# Mutating a nanobody against EspG

The target was the ESX secretion-associated protein EspG from Pseudonocardiaceae.

Target sequence: MVATLTEVEFDLTWEALGLGERPYPIDVPSFGTTTAEREELRIGVIGSLTAKNLHDGRELDRELEDHLVLLARNDFSLDGLLSVGVPLRVLGVGQGSRSALAVQAGGEVRVGAAGPGGVVAEVAGMLPEVPAGPGNPVTLPKRVFHDAIDAYAAGGFANLEHALNRGGVSGRDLRTVTTLVESARSGGGQVAANAVDRVGRRTRTPVLNWFDTSAGRYLVLTSPQPDGSDWLTIGPVDPQRLAGRIRDLVDGVRA

Starting nanobody, numbered sequentially along the chain: QLQLVESGGGLVQAGGSMRLSCAASGTIFAFEMGWHRQAPGKQRELVAKIYKEPTDYDDSVKGRFTISRDNTKNTVYLQMNSLKVEDTAVYYCAAIGYFLPPEFYWGQGTQVTVSS

A model of the two together, with the target as the first chain:
């Protein structure tokens, strides 16, 4: 079963179950400013959930409750911020043979089990089939790239070019980065995997980031340096390779 | 944090025109901007997007609505012509940043009511 909750239904139900902090990346406000307002909202939420057959007036639907509990506490998760025609906030989780998936879009949160292919397959399946873009990988300091994006935002192409050049990016690499920055976006995303380790600590992988242009898809990889700085490699990626990297994140954090 | 504030909504007769504005609290130059709408009892749907050029107009609004942006004023517009009762909805401005990390911002919405 897939339950569709409004943001207010999600907020008050999560609180009523005592599940603690909202589960990243789901971003639902705390509705109401007083205890009395919260109580009125809670009663209203029971009514609206009852109308959806997700509550019986005394208890939440057991399957929905089980999924919400699993979103709060689990063995592994895959979190995502996706732009796939619309912005999505996605959290897939698993514990043993049980799984759950939450997708926030358009002011609603959909909650259900992951499909037969599992969490990774569900999240990868949300991505459009965008081919790898043309060109060769480019590598540059992360700080230089971020400064260049800020310069672009403030003053357009000339500022972008100047900032990259000052950061040591020239020639073919300059043309590659400027072309990518100026390309129209059709989508993109970020995912990370999380798991509980052998001593009970929850750890999160580095993010895997990509963006889609009219010319195709590009992957952004961050390479930490010994001095604490980061470098980026931006290069083409096809759909099968991106899906494989998402699976590798989850498999790696679970190993 | 980018804040988005929509304005220009209200009551309009069918066949009329209306222009929505979305003022951003900061620079929008590097963001993909869009308008979405949510009619009562329905899911929020994309109306139109714009990065450098308009894209992805919903089929129901093609030829009637025009999205545009003014990066010097950090403002996005939706010009709505030949309005129909079916266009009645809350209209939301959205901004999507695609670089590290992805950023998603929404406005509070502005009501558009088209009377027959």
């Amino acid at each position: 079963m897939v339950a569709t909750l409004t943001e207010v239904e999600f907020d008050l139900t999560w609180e009523a179950l005592g599940l603690g902090e909202r589960p990243y990346p789901i971003d639902v406000p705390s509705f109401g400013t007083t205890t009395a307002e919260r109580e009125e909202l809670r009663i209203g939420v029971i009514g609206s959930l009852t109308a959806k057959n997700l509550h019986d007036g005394r208890e939440l639907d057991r399957e929905l409750e089980d999924h919400l509990v699993l979103l709060a506490r689990n063995d592994f998760s895959l979190d995502g911020l996706l732009s796939v025609g619309v912005p999505l906030r996605v959290l897939g989780v698993g514990q043993g043979s049980r799984s759950a998936l939450a997708v926030q879009a358009g002011g609603e949160v959909r909650v259900g089990a992951a499909g037969p292919g599992g969490v990774v397959a569900e999240v990868a399946g949300m991505l459009p089939e965008v081919p790898a873009g043309p060109g060769n990988p480019v590598t540059l300091p992360k700080r230089v790239f971020h400064d260049a994006i800020d310069a672009y935002a403030a003053g357009g192409f000339a500022n972008l070019e100047h900032a990259l050049n000052r950061g040591g990016v020239s020639g073919r690499d300059l043309r590659t980065v400027t072309t990518l920055v100026e390309s129209a976006r059709s989508g993109g995303g970020q995912v990370a995997a999380n798991a509980v380790d052998r001593v009970g600590r929850r750890t999160r992988t580095p993010v895997l980031n990509w963006f889609d242009t009219s010319a195709g898809r590009y992957l952004v990889l961050t390479s930490p340096q010994p001095d604490g700085s980061d470098w980026l490699t931006i290069g083409p990626v096809d759909p099968q390779r991106l899906a494989g990297r998402i699976r590798d994140l989850v498999d790696g954090v679970r190993a | 944090q980018l804040q988005l504030v929509e304005s220009g909504g209200g009551l309009v007769q069918a066949g009329g025109s209306m222009r929505l504005s979305c003022a951003a609290s900061g620079t929008i130059f590097a963001f993909e901007m869009g308008w979405h709408r949510q009619a009562p009892g329905k899911q929020r749907e994309l109306v139109a997007k714009i990065y450098k050029e308009p894209t992805d107009y919903d089929d129901s609004v093609k030829g009637r609505f025009t999205i545009s942006r003014d990066n010097t004023k950090n403002t996005v517009y939706l010009q709505m012509n030949s309005l129909k009762v079916e266009d009645t909805a809350v209209y939301y401005c959205a901004a999507i940043g695609y670089f590290l990390p992805p950023e998603f911002y929404w406005g509070q919405g502005t009501q558009v009511t088209v009377s027959s």

All structures and binding outcomes here were predicted, and none was tested experimentally.

## Round 1: Y98G

In the binder's CDR3, Y98 hydrogen-bonded to target S83 and lay against S83, R185, G187 and G188. The binder bearing Y98G was predicted to engage EspG far more tightly than the start, and became the working design.

The pose shifted, and the backbones of binder G98 and A30 both hydrogen-bonded to target R185. Binder P102 took over the patch that the tyrosine had vacated, so removing the ring probably let the loop settle differently.

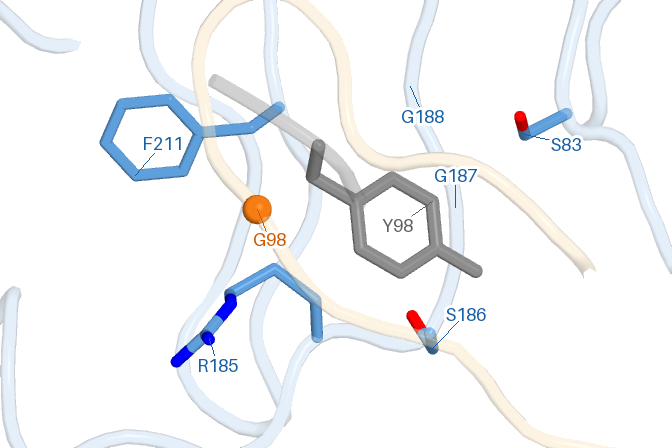
Y98G near target S83, R185, G187 and G188, with the old side chain gray, the new residue orange and the target's residues blue. Here and below, any dashes link polar atoms that lie close in one sampled model; the text follows the consensus of the predictions, so the two can differ.

## Round 2: Y51D

Y51 in CDR2 rested on target E182, S183 and A184 and hydrogen-bonded to the E182 backbone. With Y51D, the complex was expected to form far less readily, and the mutation was dropped.

No reliable pose emerged. Aspartate removed a broad aromatic surface and may also have been repelled by E182.

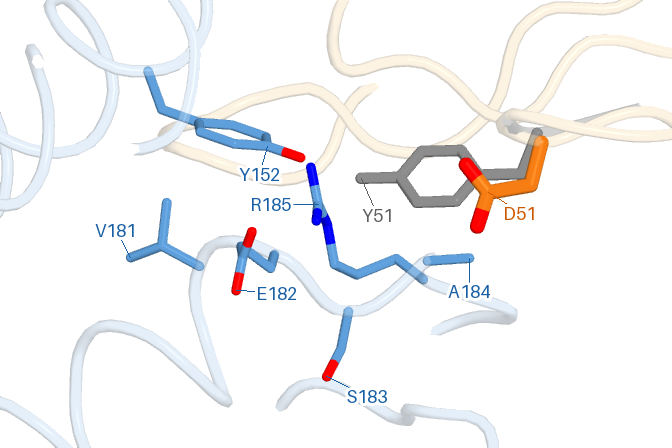
Y51D laid onto the earlier pose, beside target E182, S183 and A184.

## Round 3: P102V

P102 in CDR3 touched target R185, G187, G188 and F211, with a backbone hydrogen bond to S83. Calculations indicated that P102V favored complex formation, and it joined Y98G in the working design.

Valine kept the same contacts, while binder L100 gained one with target F145. Releasing proline's backbone constraint may have helped the neighboring residues fit.

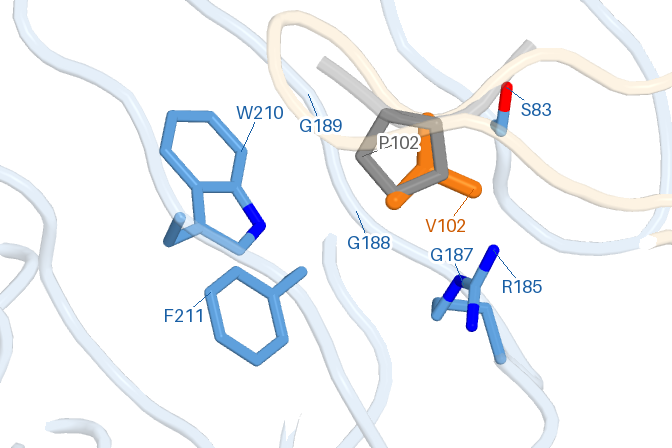
P102V among target S83, R185, G187, G188 and F211.

## Round 4: G97N+F99L+F104M

In CDR3, G97 grazed target R185, F99 nestled among F145, I149, L180, V181, R185 and F211, and F104 met G85 and P87. G97N+F99L+F104M left the predicted hold looser than the working design's and was discarded.

In a shifted pose, N97 had no stable contact and L99 retained only I149, R185 and F211. M104 touched L81, L82 and P87 and made a backbone hydrogen bond to R89. Poorer filling of the hydrophobic pocket around position 99 was a plausible cause, although no mutation was isolated.

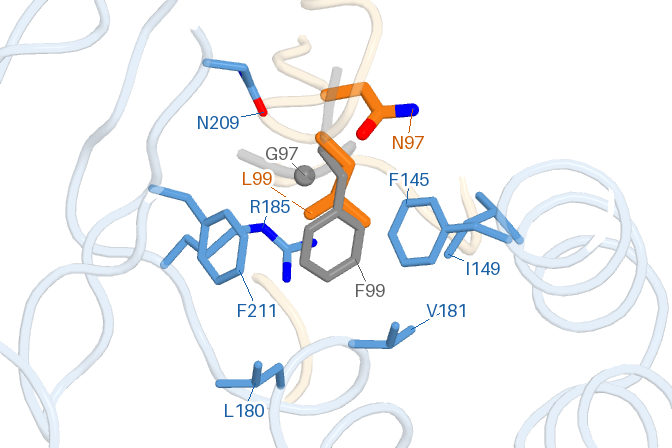
F99L and G97N with target F145, I149, V181, R185 and F211.

## Round 5: P54S

P54 in CDR2 made no lasting contact with EspG. P54S was evaluated for its effect on binding, and the prediction was strongly unfavorable, so proline stayed.

Serine made no lasting contact either, leaving no direct explanation. Elsewhere, binder K52 gained a hydrogen bond to target Y152, while binder V102 lost its bond to S83. Proline may have been holding CDR2 in shape.

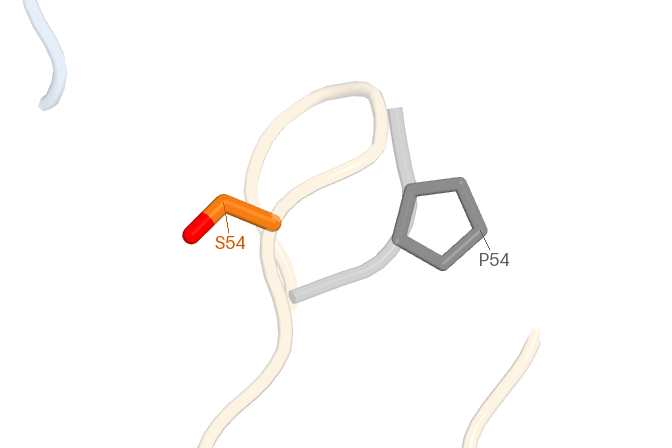
P54S, with no target residue near enough to draw.

## Round 6: P101D

P101 in CDR3 sat against target G189 and Q190. The binder bearing P101D was modelled as engaging EspG less tightly than the working design and was set aside.

Aspartate only brushed Q190 and N209, and binder A30 lost contact with target Y152 and A153. Trading a rigid ring for a charge without a firm partner probably cost more than the contacts gained elsewhere returned.

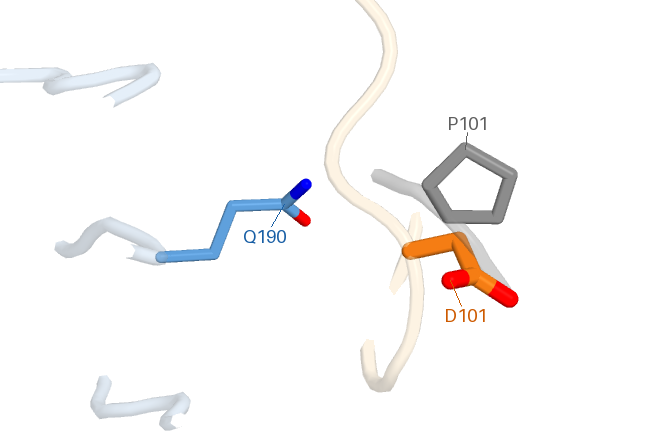
P101D near target Q190, with the old binder laid onto the new pose.

## Round 7: F29M

F29 in CDR1 covered target Y152, A153 and G156. After F29M, the complex was predicted to form far less readily, so phenylalanine remained.

Methionine still reached Y152 and A153, but the pose moved and binder Y51 switched its hydrogen bond from the backbone of target E182 to that of V181. This wider rearrangement may have mattered more than losing G156.

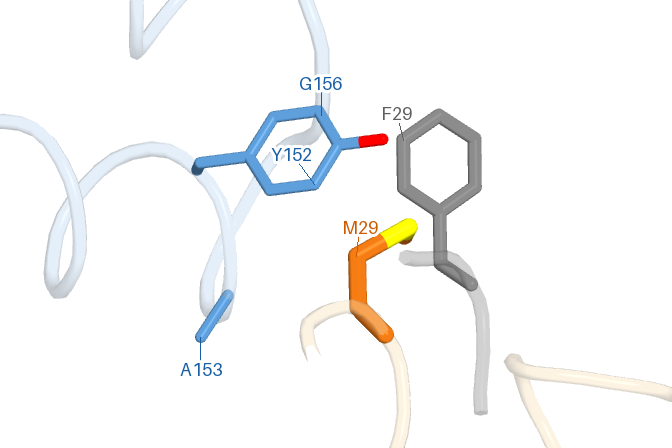
F29M beside target Y152, A153 and G156.

## Round 8: T27M

T27 in CDR1 made only glancing contact with target A153. Calculations indicated that T27M strongly disfavored complex formation, and it was not kept.

The variant could not be placed with confidence, so the cause remained uncertain. The longer side chain may have crowded the interface edge or altered CDR1.

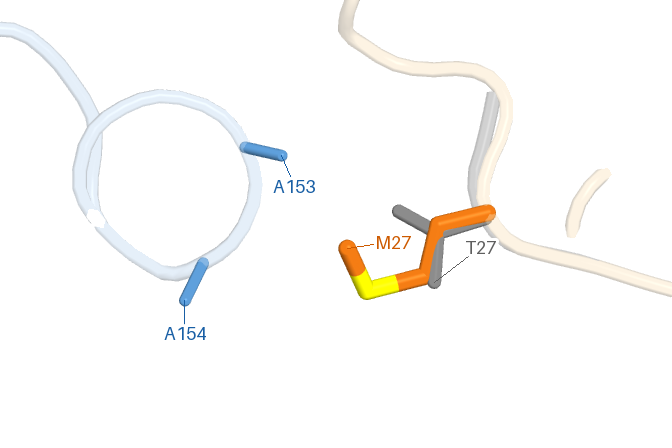
T27M superimposed on the earlier pose, near target A153 and A154.

## Round 9: F29W+Y51S+V102Q

Binder F29 lay on target Y152, A153 and G156, Y51 on E182 through A184, and V102 on R185, G187, G188 and F211. F29W+Y51S+V102Q left the computed hold much looser, and the working design stood.

No dependable pose was found. Extra bulk at 29, a lost ring at 51 and added polarity at 102 could each have contributed, but their effects were inseparable.

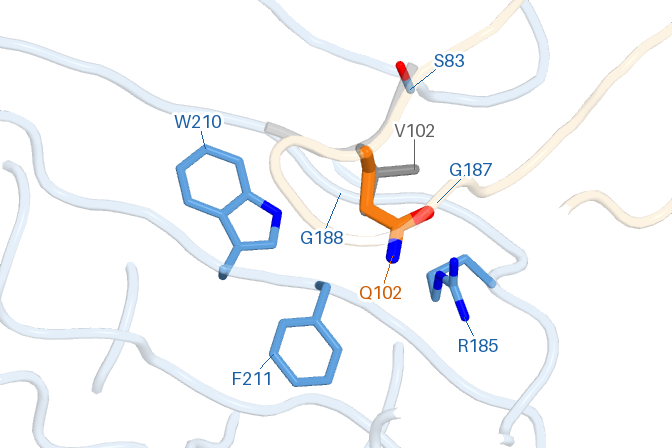
V102Q laid onto the earlier pose, among target S83, R185, G188 and F211.

## Round 10: Y51W+G98Y+L100F

Binder Y51 lay along target E182 through A184, G98 bonded through its backbone to R185, and L100 in CDR3 touched F145, H146, N209 and V220. The predicted effect of Y51W+G98Y+L100F on binding was favorable. All three entered the working design alongside V102, reversing Y98G.

The pose shifted. W51 met Y152 and A184 and kept the hydrogen bond to the E182 backbone, while Y98 recovered its original contacts. F100 pressed against K142, H146, V207 and N209, with a backbone hydrogen bond to H146. Binder V102 moved to target L81, G189 and Q190. The larger rings probably filled the interface better together, though none could be credited alone.

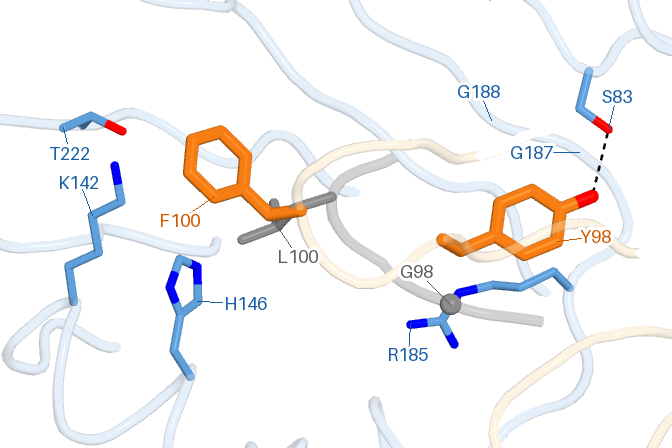
L100F and G98Y with target S83, K142, H146 and R185.

## Round 11: Y98Q

The binder's restored Y98 hydrogen-bonded to target S83 and lay across R185, G187 and G188. The binder bearing Y98Q was predicted to engage EspG less tightly than the working design, so tyrosine stayed.

Glutamine touched only R185, and binder W51 lost its hydrogen bond to target E182. A flexible polar chain apparently offered neither a ring's flat cover for the target's glycines nor the rearrangement that G98 had allowed.

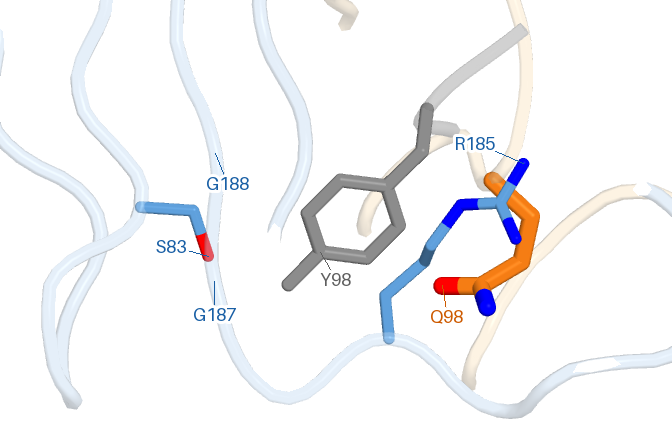
Y98Q beside target S83, R185, G187 and G188.

## Round 12: F29A

Binder F29 still contacted target Y152, A153 and G156. With F29A, the complex was expected to form about as readily as before, and the working design was unchanged.

Alanine touched only A153, while binder F99 gained contact with target R185. The ring thus seemed dispensable here, despite the F29M result. Perhaps alanine disturbed the pose less than methionine, or binder W51 now compensated at Y152.

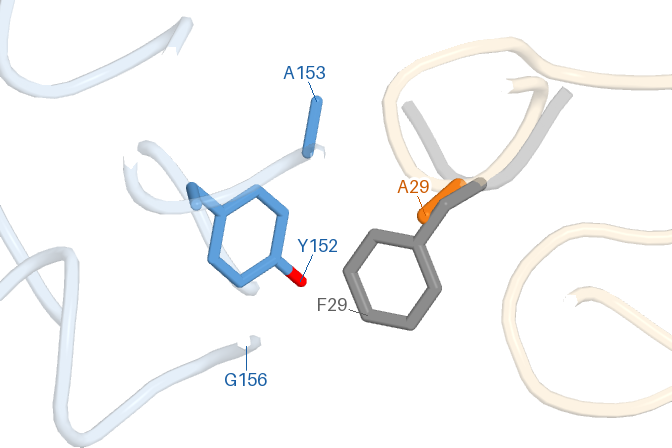
F29A near target Y152, A153 and G156.

## Round 13: A30L

A30 in CDR1 touched target A153. Calculations indicated that A30L was roughly neutral toward complex formation, and it was not carried forward.

Leucine also reached I149 and Y152, but binder F29 lost target G156 and binder W51 lost Y152. The gains and losses may have cancelled.

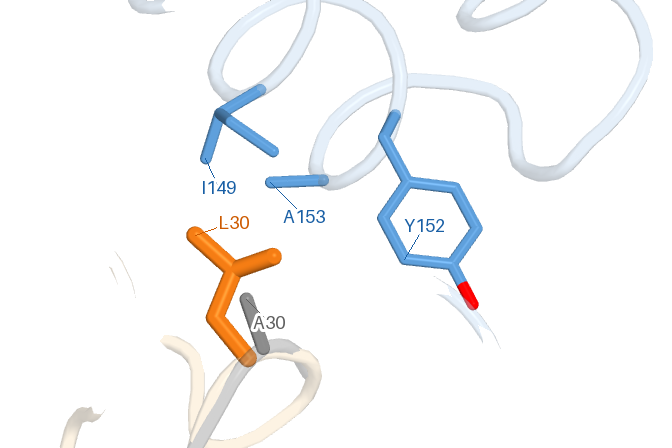
A30L beside target I149, Y152 and A153.

## Round 14: P101D

In the current pose, binder P101 only skimmed target Q190. P101D left the predicted hold looser than the working design's, and proline was retained.

Aspartate made faint contacts with K142, Q190 and N209 but no salt bridge, and binder W51 lost its Y152 contact and E182 hydrogen bond. A penalty in both backgrounds suggested that loop shape or the added charge mattered more than proline's own contacts.

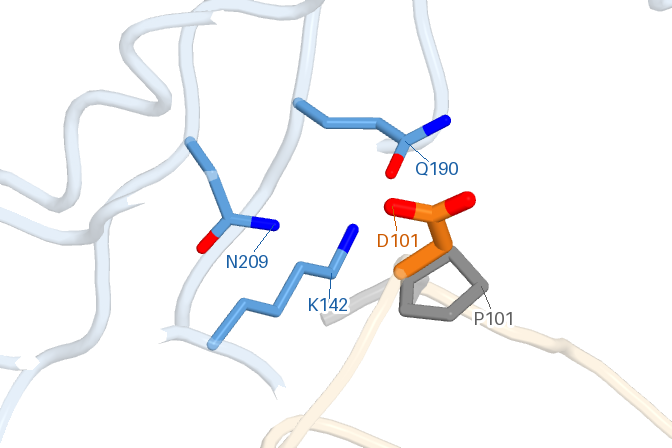
P101D near target K142, Q190 and N209.

## What the predictions favored against EspG

The best design was that of round 10, which differed from the start by Y51W+L100F+P102V. It had a confidently modelled interface and was predicted to bind far better than the start.

Final sequence: QLQLVESGGGLVQAGGSMRLSCAASGTIFAFEMGWHRQAPGKQRELVAKIWKEPTDYDDSVKGRFTISRDNTKNTVYLQMNSLKVEDTAVYYCAAIGYFFPVEFYWGQGTQVTVSS

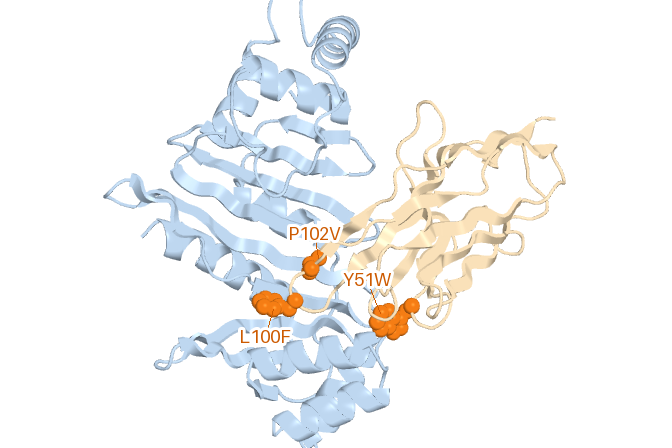
The whole final complex, with EspG pale blue, the binder pale orange and the side chains of Y51W+L100F+P102V as orange spheres.

The predictions favored an aromatic, hydrophobic CDR3 carrying most of the interface. Binder F99 and F100 faced the target's helices, at I149 and V181 and at K142 and H146 respectively, while F104, I96 and framework W106 gathered around target P87. Valine was preferred to proline at 102. Position 98 depended on its surroundings: glycine far outperformed tyrosine in the starting design, whereas tyrosine beat glutamine alongside W51, F100 and V102.

In CDR2, the best design placed an aromatic hydrogen-bond donor at 51 against the target's E182 backbone, with binder K52 forming a salt bridge to the same residue. Support for W51, F99, F100 and F104 came from contacts and combined mutations, so their individual worth remained uncertain.

The predictions argued against aspartate at binder positions 51 and 101, methionine at 27 and 29, and serine in place of P54. T27, P54 and P101 appeared worth preserving despite their limited contact with EspG, whereas the extra contacts made by leucine at 30 brought no predicted gain in binding.